# Mutating a minibinder against a DUF4286 domain-containing protein

The target is a DUF4286 domain-containing protein from the Bacteroidota/Chlorobiota group.

Target sequence: MIIYQVEVTVPQDLVEQWLDYMTSHHIDDVVNTGLFVSSELVRVVDPSWDEHVVFRVRYSCESHDKLSRYRSEFAPALMADHTRIFGDRVSAVRTVTEKVWSTHR

Starting binder: DDSDLFMQFFDKYERLKARRLLRKDRGEEEDEEDEEEFYAFYEYLEAYYYYLDEGDEEPFLAMYELLSNN

Here is the predicted structure of the unmutated complex.
Amino acid sequence: MIIYQVEVTVPQDLVEQWLDYMTSHHIDDVVNTGLFVSSELVRVVDPSWDEHVVFRVRYSCESHDKLSRYRSEFAPALMADHTRIFGDRVSAVRTVTEKVWSTHR
Amino acid sequence: DDSDLFMQFFDKYERLKARRLLRKDRGEEEDEEDEEEFYAFYEYLEAYYYYLDEGDEEPFLAMYELLSNN
């Protein structure tokens, strides 16, 4: 299982707008590509910052091939849409991890 | 492959932006090298979005060459 994580840094005055954007359309647009099996959105509680909130959006992907297809075919347009709205006030740092071990069988 | 290079440059831009935002949040001083790199990738991405919108690839190719050689 491949985890595609987007860590997003959002100024306090944009948090409501950003959450509405993500939960109303954007996350569904990503999942509806058919290349991810699940998603979750969490808020980083510790550490914390005075003027920003950090969120993590995690998309579970079954293979590197599917993630590569997402990043080549869909990601540019979806990332452009987010950047057009939020500009340089919001950052979105991406990491990819591969499950090495878990307690579930 | 142009899509792979776009994603690499976009990832660098977003990492620099995140450091910049959190540095400002803590009242920390700006790093001159980070600021120069941030604006270079910002201009690259603006040229790419202009290319997507207008179909004029000349500004994008110019910034791509500059960033790839430096």

All structures and outcomes here come from computation, and none was measured.

## A18L

Q: What does A18L do in the binder's first helix?

A: Predicted binding is essentially unchanged, so the starting design remains the template. Alanine only grazes target S91 and V93, and the leucine candidate has no reliable pose to interpret.

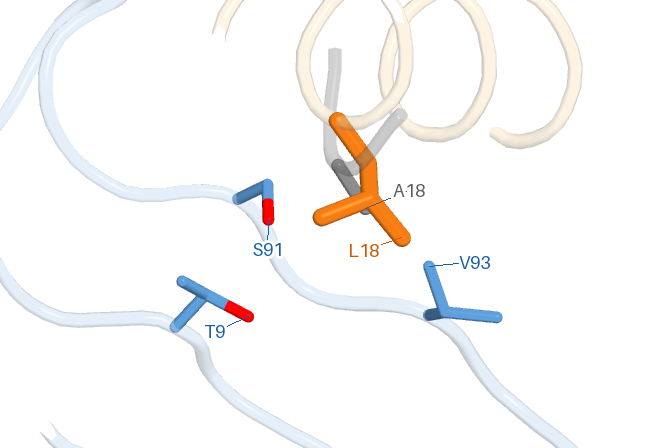
A18L near target T9, S91 and V93, with the old side chain gray, the new one orange and target residues blue. Dashes in these pictures mark polar contacts in a single prediction; the text counts only contacts that most of the models share.

## A18L and L21I

Q: What if L21I accompanies A18L?

A: The pair is expected to help and becomes the template. Binder L18 rests on target strand residues T9, S91 and V93, while position 21 keeps target V90 and trades T9, R89 and S91 for H52. Since A18L alone is neutral, the branched isoleucine seems to matter, perhaps by accommodating the leucine one turn away.

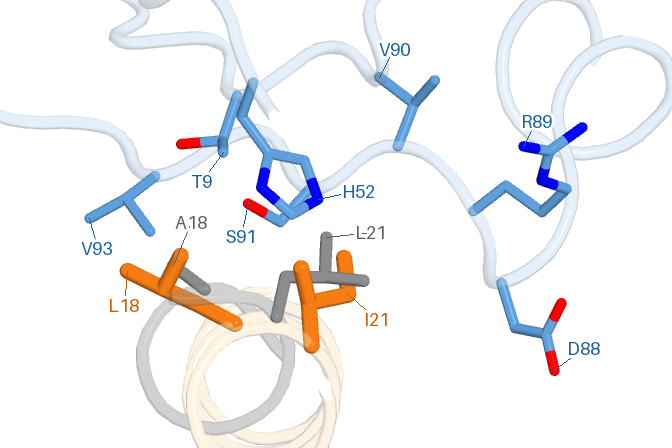
L21I and A18L with target T9, H52, V90, S91 and V93.

## M7L and L45I

Q: How do M7L in the first helix and L45I in the second fare?

A: The modelled interaction gets stronger, and both are kept. Binder L7 retains methionine's contacts with target R71 and M79 but drops A75. Position 45 has no stable target contact either way. The less flexible leucine may suit this helical surface, though neither mutation is tested alone.

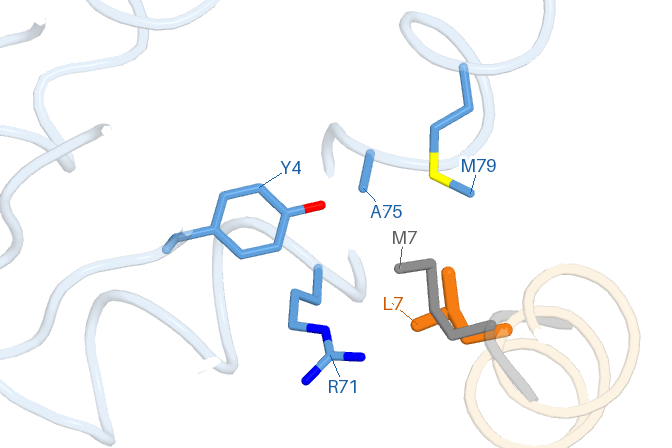
M7L with target R71, A75 and M79.

## S3V

Q: What follows from S3V, near the binder's N-terminus?

A: It is computed to be favorable and joins the template. Serine only brushes target helix residue S72, whereas valine sits against it, probably burying more nonpolar surface.

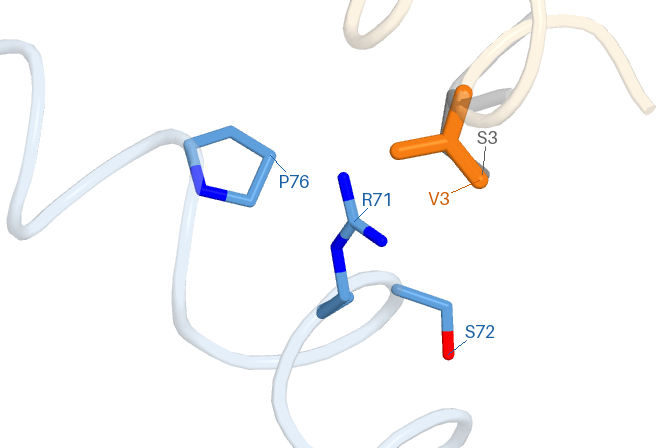
S3V with target R71, S72 and P76.

## R15W and R20S

Q: What happens with R15W and R20S, both in the first helix?

A: This candidate underperforms badly in silico and is dropped. Tryptophan touches target V93 as arginine does, but binder S20 loses the salt bridge to target D88. Removing a positive charge beside that acidic loop residue may hurt, though the tryptophan could share the blame.

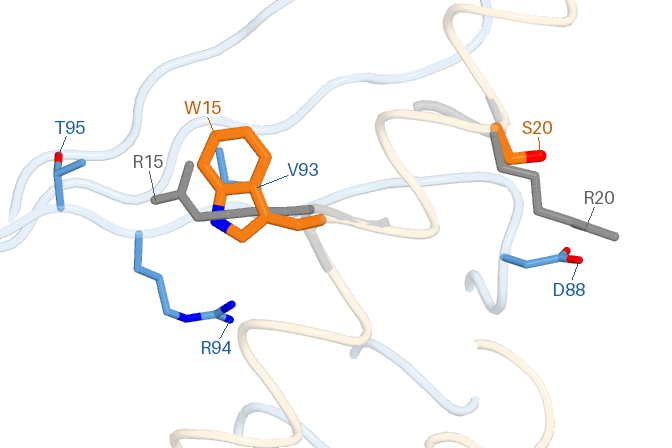
R15W and R20S with target D88 and V93.

## L7I and K17P

Q: What is the effect of L7I with K17P?

A: They are predicted to weaken binding sharply, and the template stands. No dependable pose emerges. In the template, binder L7 meets target R71 and M79, and binder K17 hydrogen-bonds to the backbone of target G87 and V90. Proline cannot make those bonds and probably distorts the helix too.

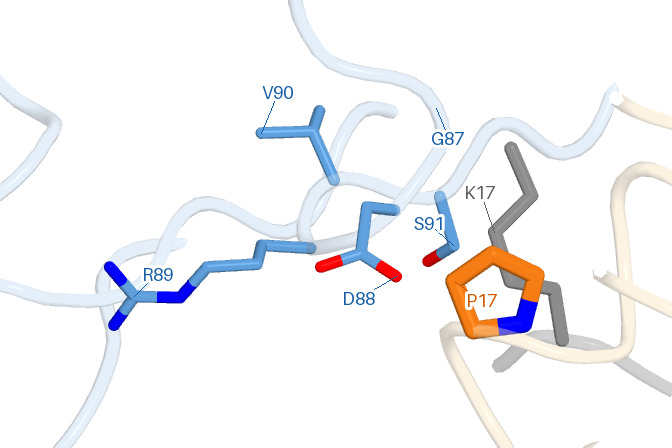
K17P with target G87, D88, V90 and S91.

## E14A and L22W

Q: How does the first helix respond to E14A and L22W?

A: The modelled interaction gets weaker, so neither is kept. Binder A14 gives up glutamate's hydrogen bond to the target A92 backbone and forms a backbone bond with target S91. Binder W22 reaches target T9, W49 and H52, where leucine only skims H52, but this extra packing may not offset the loss.

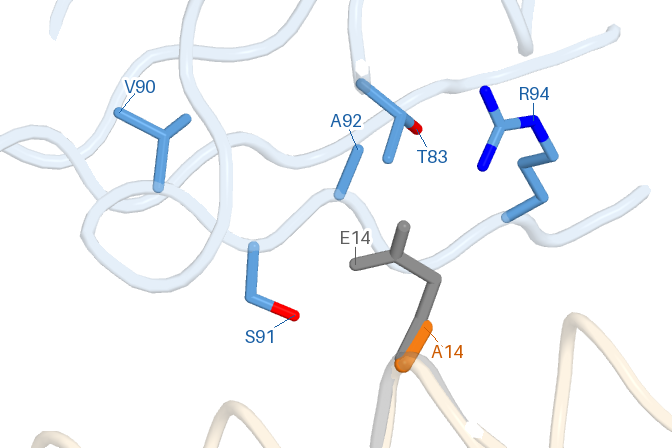
E14A with target S91 and A92.

## R15S and I21L

Q: What about R15S together with the reversal I21L?

A: The combination is expected to hurt and is set aside. Binder S15 no longer reaches target V93, and binder L21 holds target R89 and S91 but loses V90. Either gap in the packing could be responsible.

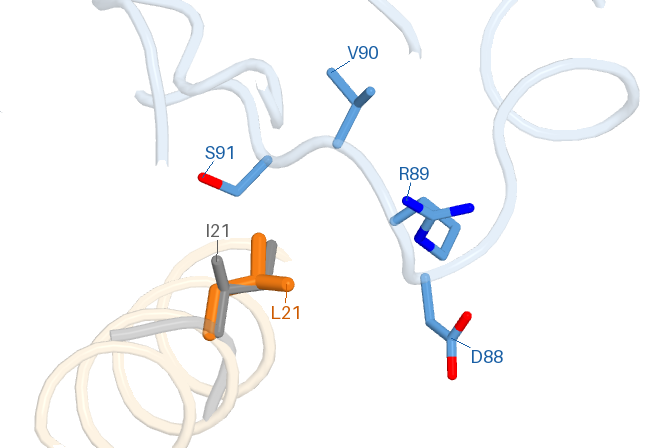
I21L with target R89, V90 and S91.

## F6Y and D11N

Q: What comes of F6Y and D11N in the first helix?

A: They are computed to be unfavorable, leaving the template unchanged. Either ring at binder position 6 lies on target P76, and either residue at 11 scarcely meets target R94. These contacts do not explain the decline.

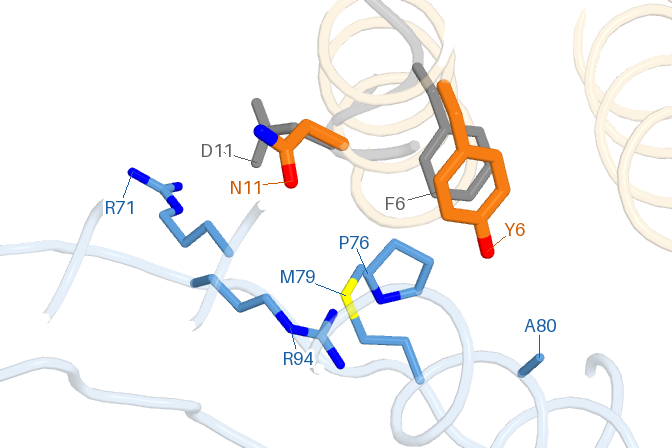
F6Y and D11N with target P76 and R94.

## R15F and L18Y

Q: What if R15F and L18Y place aromatic rings by the target's strands?

A: The candidate underperforms in silico and is not kept. Binder F15 loses target V93, while position 18 moves from target T9 and S91 to W49 and V93. Tyrosine may be too bulky for leucine's niche.

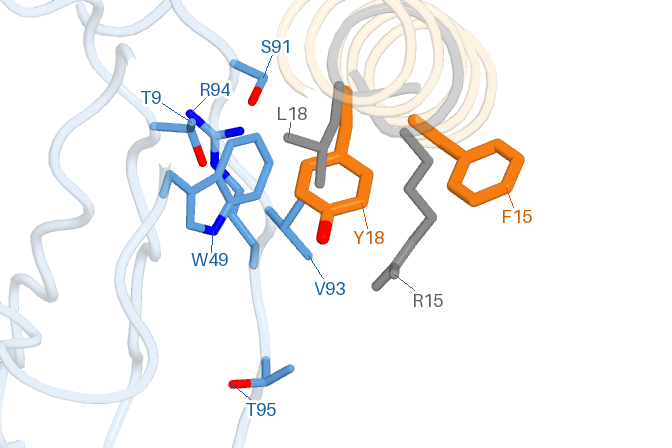
L18Y and R15F with target T9, W49, S91 and V93.

## L7M and Y49S

Q: How does the reversal L7M perform alongside Y49S in the second helix?

A: Predicted binding weakens, and the template stays. Binder M7 adds target A75 and P76 to its contacts. Binder S49, however, hardly reaches target A80 and loses tyrosine's hydrogen bonds to the target P76 and A80 backbone. Serine may be too small to cover this helix.

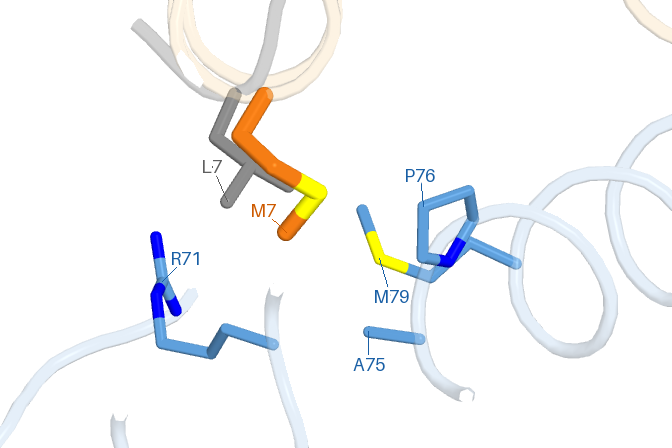
L7M with target R71, A75, P76 and M79.

## K17D, L18T, I21H and D25Y

Q: What do K17D, L18T, I21H and D25Y do along the first helix?

A: They are expected to hurt, and none is kept. The binder adopts a different pose, with D17 pairing with target R94, T18 touching target V93, H21 hydrogen-bonding to target E7 and T9, and Y25 lying on target E7, W49 and V54. The new contacts apparently fail to make up for lost ones, including lysine's bonds to the target G87 and V90 backbone.

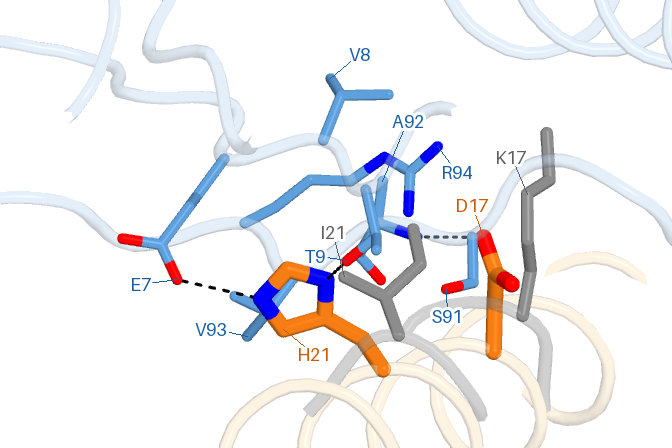
I21H and K17D with target E7, T9 and R94, the old binder laid onto the new pose.

## E14L and Y49G

Q: What results from E14L and Y49G, one in each helix?

A: The modelled interaction gets much weaker, and both are discarded. The pose is uncertain, but binder L14 cannot repeat glutamate's side-chain bond to target A92. Binder G49 has no side chain to offer target A80 and may loosen its own helix.

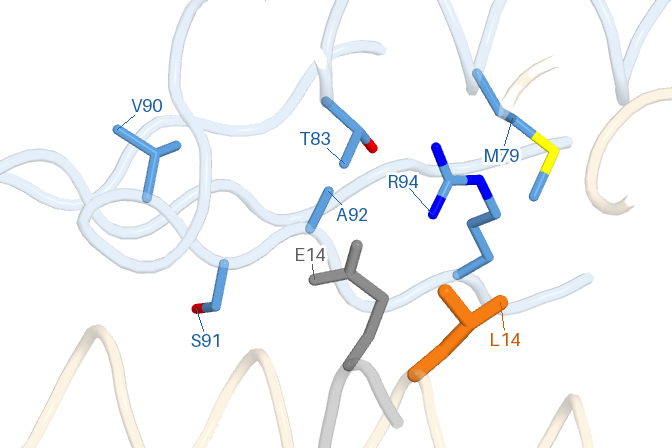
E14L with target S91 and A92, the variant laid onto the template's pose.

## F10W and F38Y

Q: What changes with F10W in the first helix and F38Y in the second?

A: The computed effect is about neutral, so the template is retained. Binder W10 extends phenylalanine's contact with target M79 to A80 and T83, while position 38 still only grazes target D88. There seems to be room for a larger ring, with no net gain in this pairing.

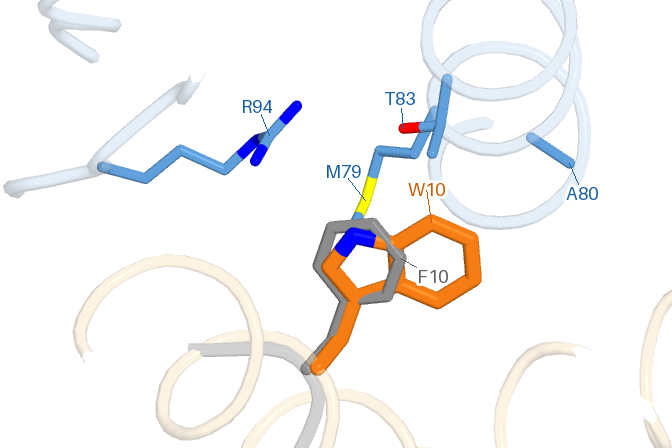
F10W with target M79, A80 and T83.

## F6G and E14A

Q: How does the candidate with F6G and E14A compare?

A: It is computed to be highly unfavorable and is dropped. No trustworthy pose is found. The mutations remove the binder's ring on target P76 and its carboxylate at target A92, plausibly loosening its hold on both helix and strand.

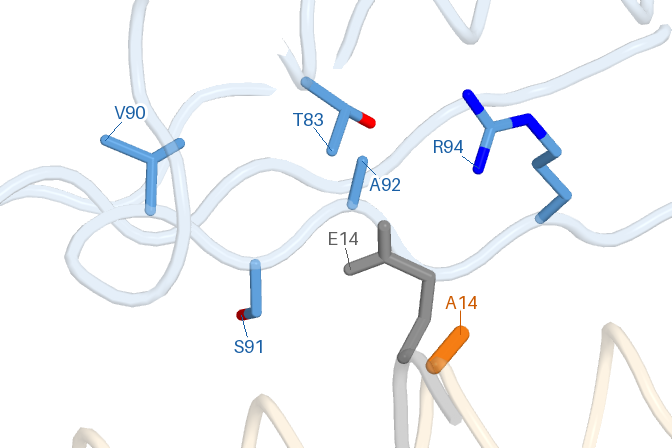
E14A with target S91 and A92, the variant laid onto the template's pose.

## F10Y, L22R, D31N and Y42K

Q: What is the joint effect of F10Y, L22R, D31N and Y42K?

A: This candidate outperforms the template in silico and replaces it. Binder Y10 stays on target M79 and adds a hydrogen bond to T83, and binder R22 lies against target W49. Position 42, previously out of contact, takes over from binder R20 in a salt bridge with target D88. Binder loop position 31 remains off the interface. The new contacts are chemically well matched, but their contributions cannot be separated.

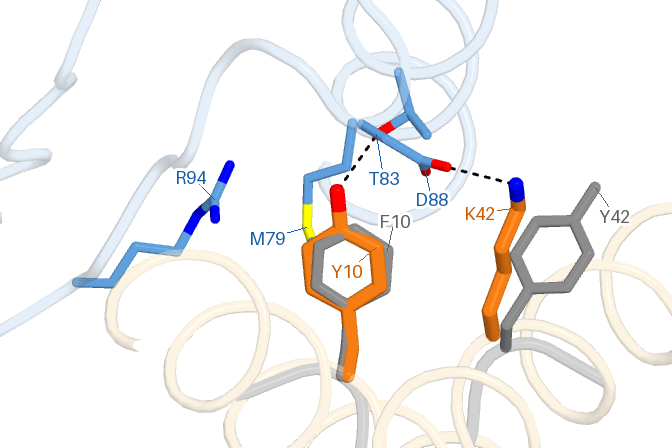
F10Y and Y42K with target M79, T83 and D88.

## F6D, Y10S, K17V and I21Q

Q: Where do F6D, Y10S, K17V and I21Q take the design?

A: Predicted binding falls steeply, and the template holds. There is no credible pose. The binder loses its rings on target P76 and M79, its lysine at the target G87 loop and its nonpolar side chain by target V90, probably too much to give up together.

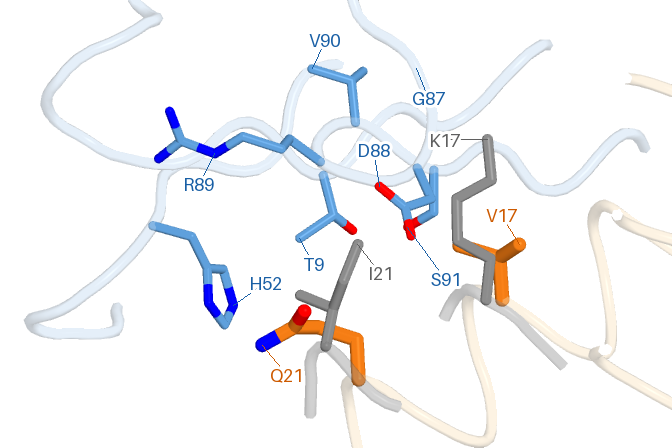
I21Q and K17V with target H52, G87 and V90.

## Y49I and D53E

Q: What do Y49I and D53E do in the second helix?

A: They are predicted to strengthen binding and enter the template. Binder position 49 shifts from target A80 to T83 and R84, while position 53 loses its salt bridge with target R84 and barely reaches it. Isoleucine's nonpolar packing may outweigh the lost polar bonds, though it is not tested alone.

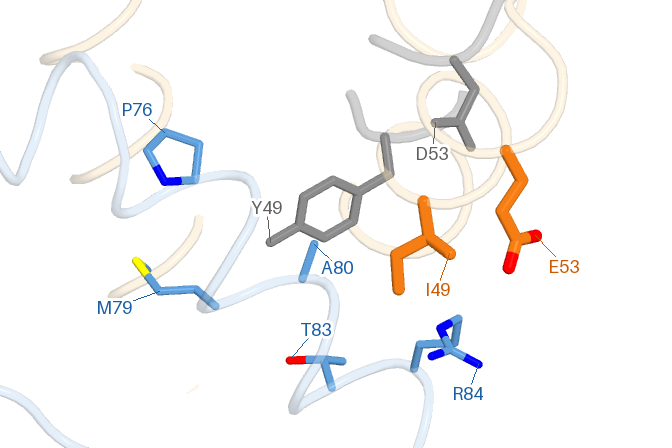
Y49I and D53E with target A80, T83 and R84.

## L18V, R22L, D25Y and K42A

Q: How do L18V, R22L, D25Y and K42A play out?

A: They are expected to hurt greatly and are rejected. The pose is unreliable, so any cause is inferred. The mutations shorten binder L18, replace the arginine on target W49, and remove the charge that pairs with target D88. They also take away the aspartate that hydrogen-bonds to target H52 and the D50 and E51 backbone.

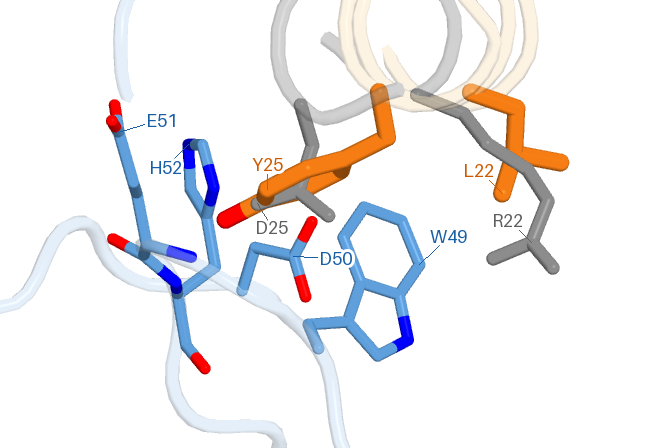
D25Y and R22L with target W49, D50, E51 and H52, the variant laid onto the template's pose.

## The overall best design

The best design is the template that gains Y49I and D53E. It far outperforms the start in silico, with a confidently predicted interface.

Final binder: DDVDLFLQFYDKYERLKLRRIRRKDRGEEENEEDEEEFYAFKEYIEAYIYYLEEGDEEPFLAMYELLSNN

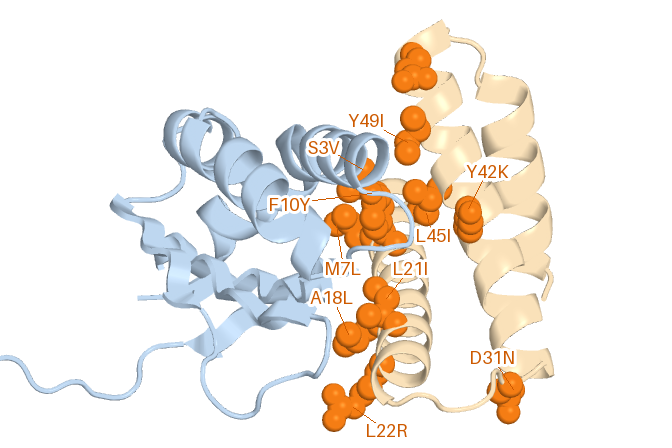
The final complex, with the target pale blue, the binder pale orange and side chains that differ from the start as orange spheres.

## What this target wants

Against the target's helical surface, the predictions favor nonpolar and aromatic binder residues: V3 on target S72, F6 on P76, L7 on R71 and M79, and I49 on T83 and R84. Binder Y10 both covers target M79 and hydrogen-bonds to T83. Over the target's strands, they favor medium aliphatic side chains, binder L18 and I21, with the long binder R15 reaching target V93.

Exposed target backbone appears to suit polar partners: binder E14 at target A92, K17 at G87 and V90, and D25 at D50 and E51. The favored design also places binder K42 beside target D88 and binder R22 on target W49.

The predictions disfavor candidates that put proline or glycine in the helices, shrink position 49 to serine, put aromatics at 15 or 25, or remove the polar groups at 14 and 17. These lessons come from combined mutations, so each is tentative, and extra contacts alone do not ensure stronger predicted binding.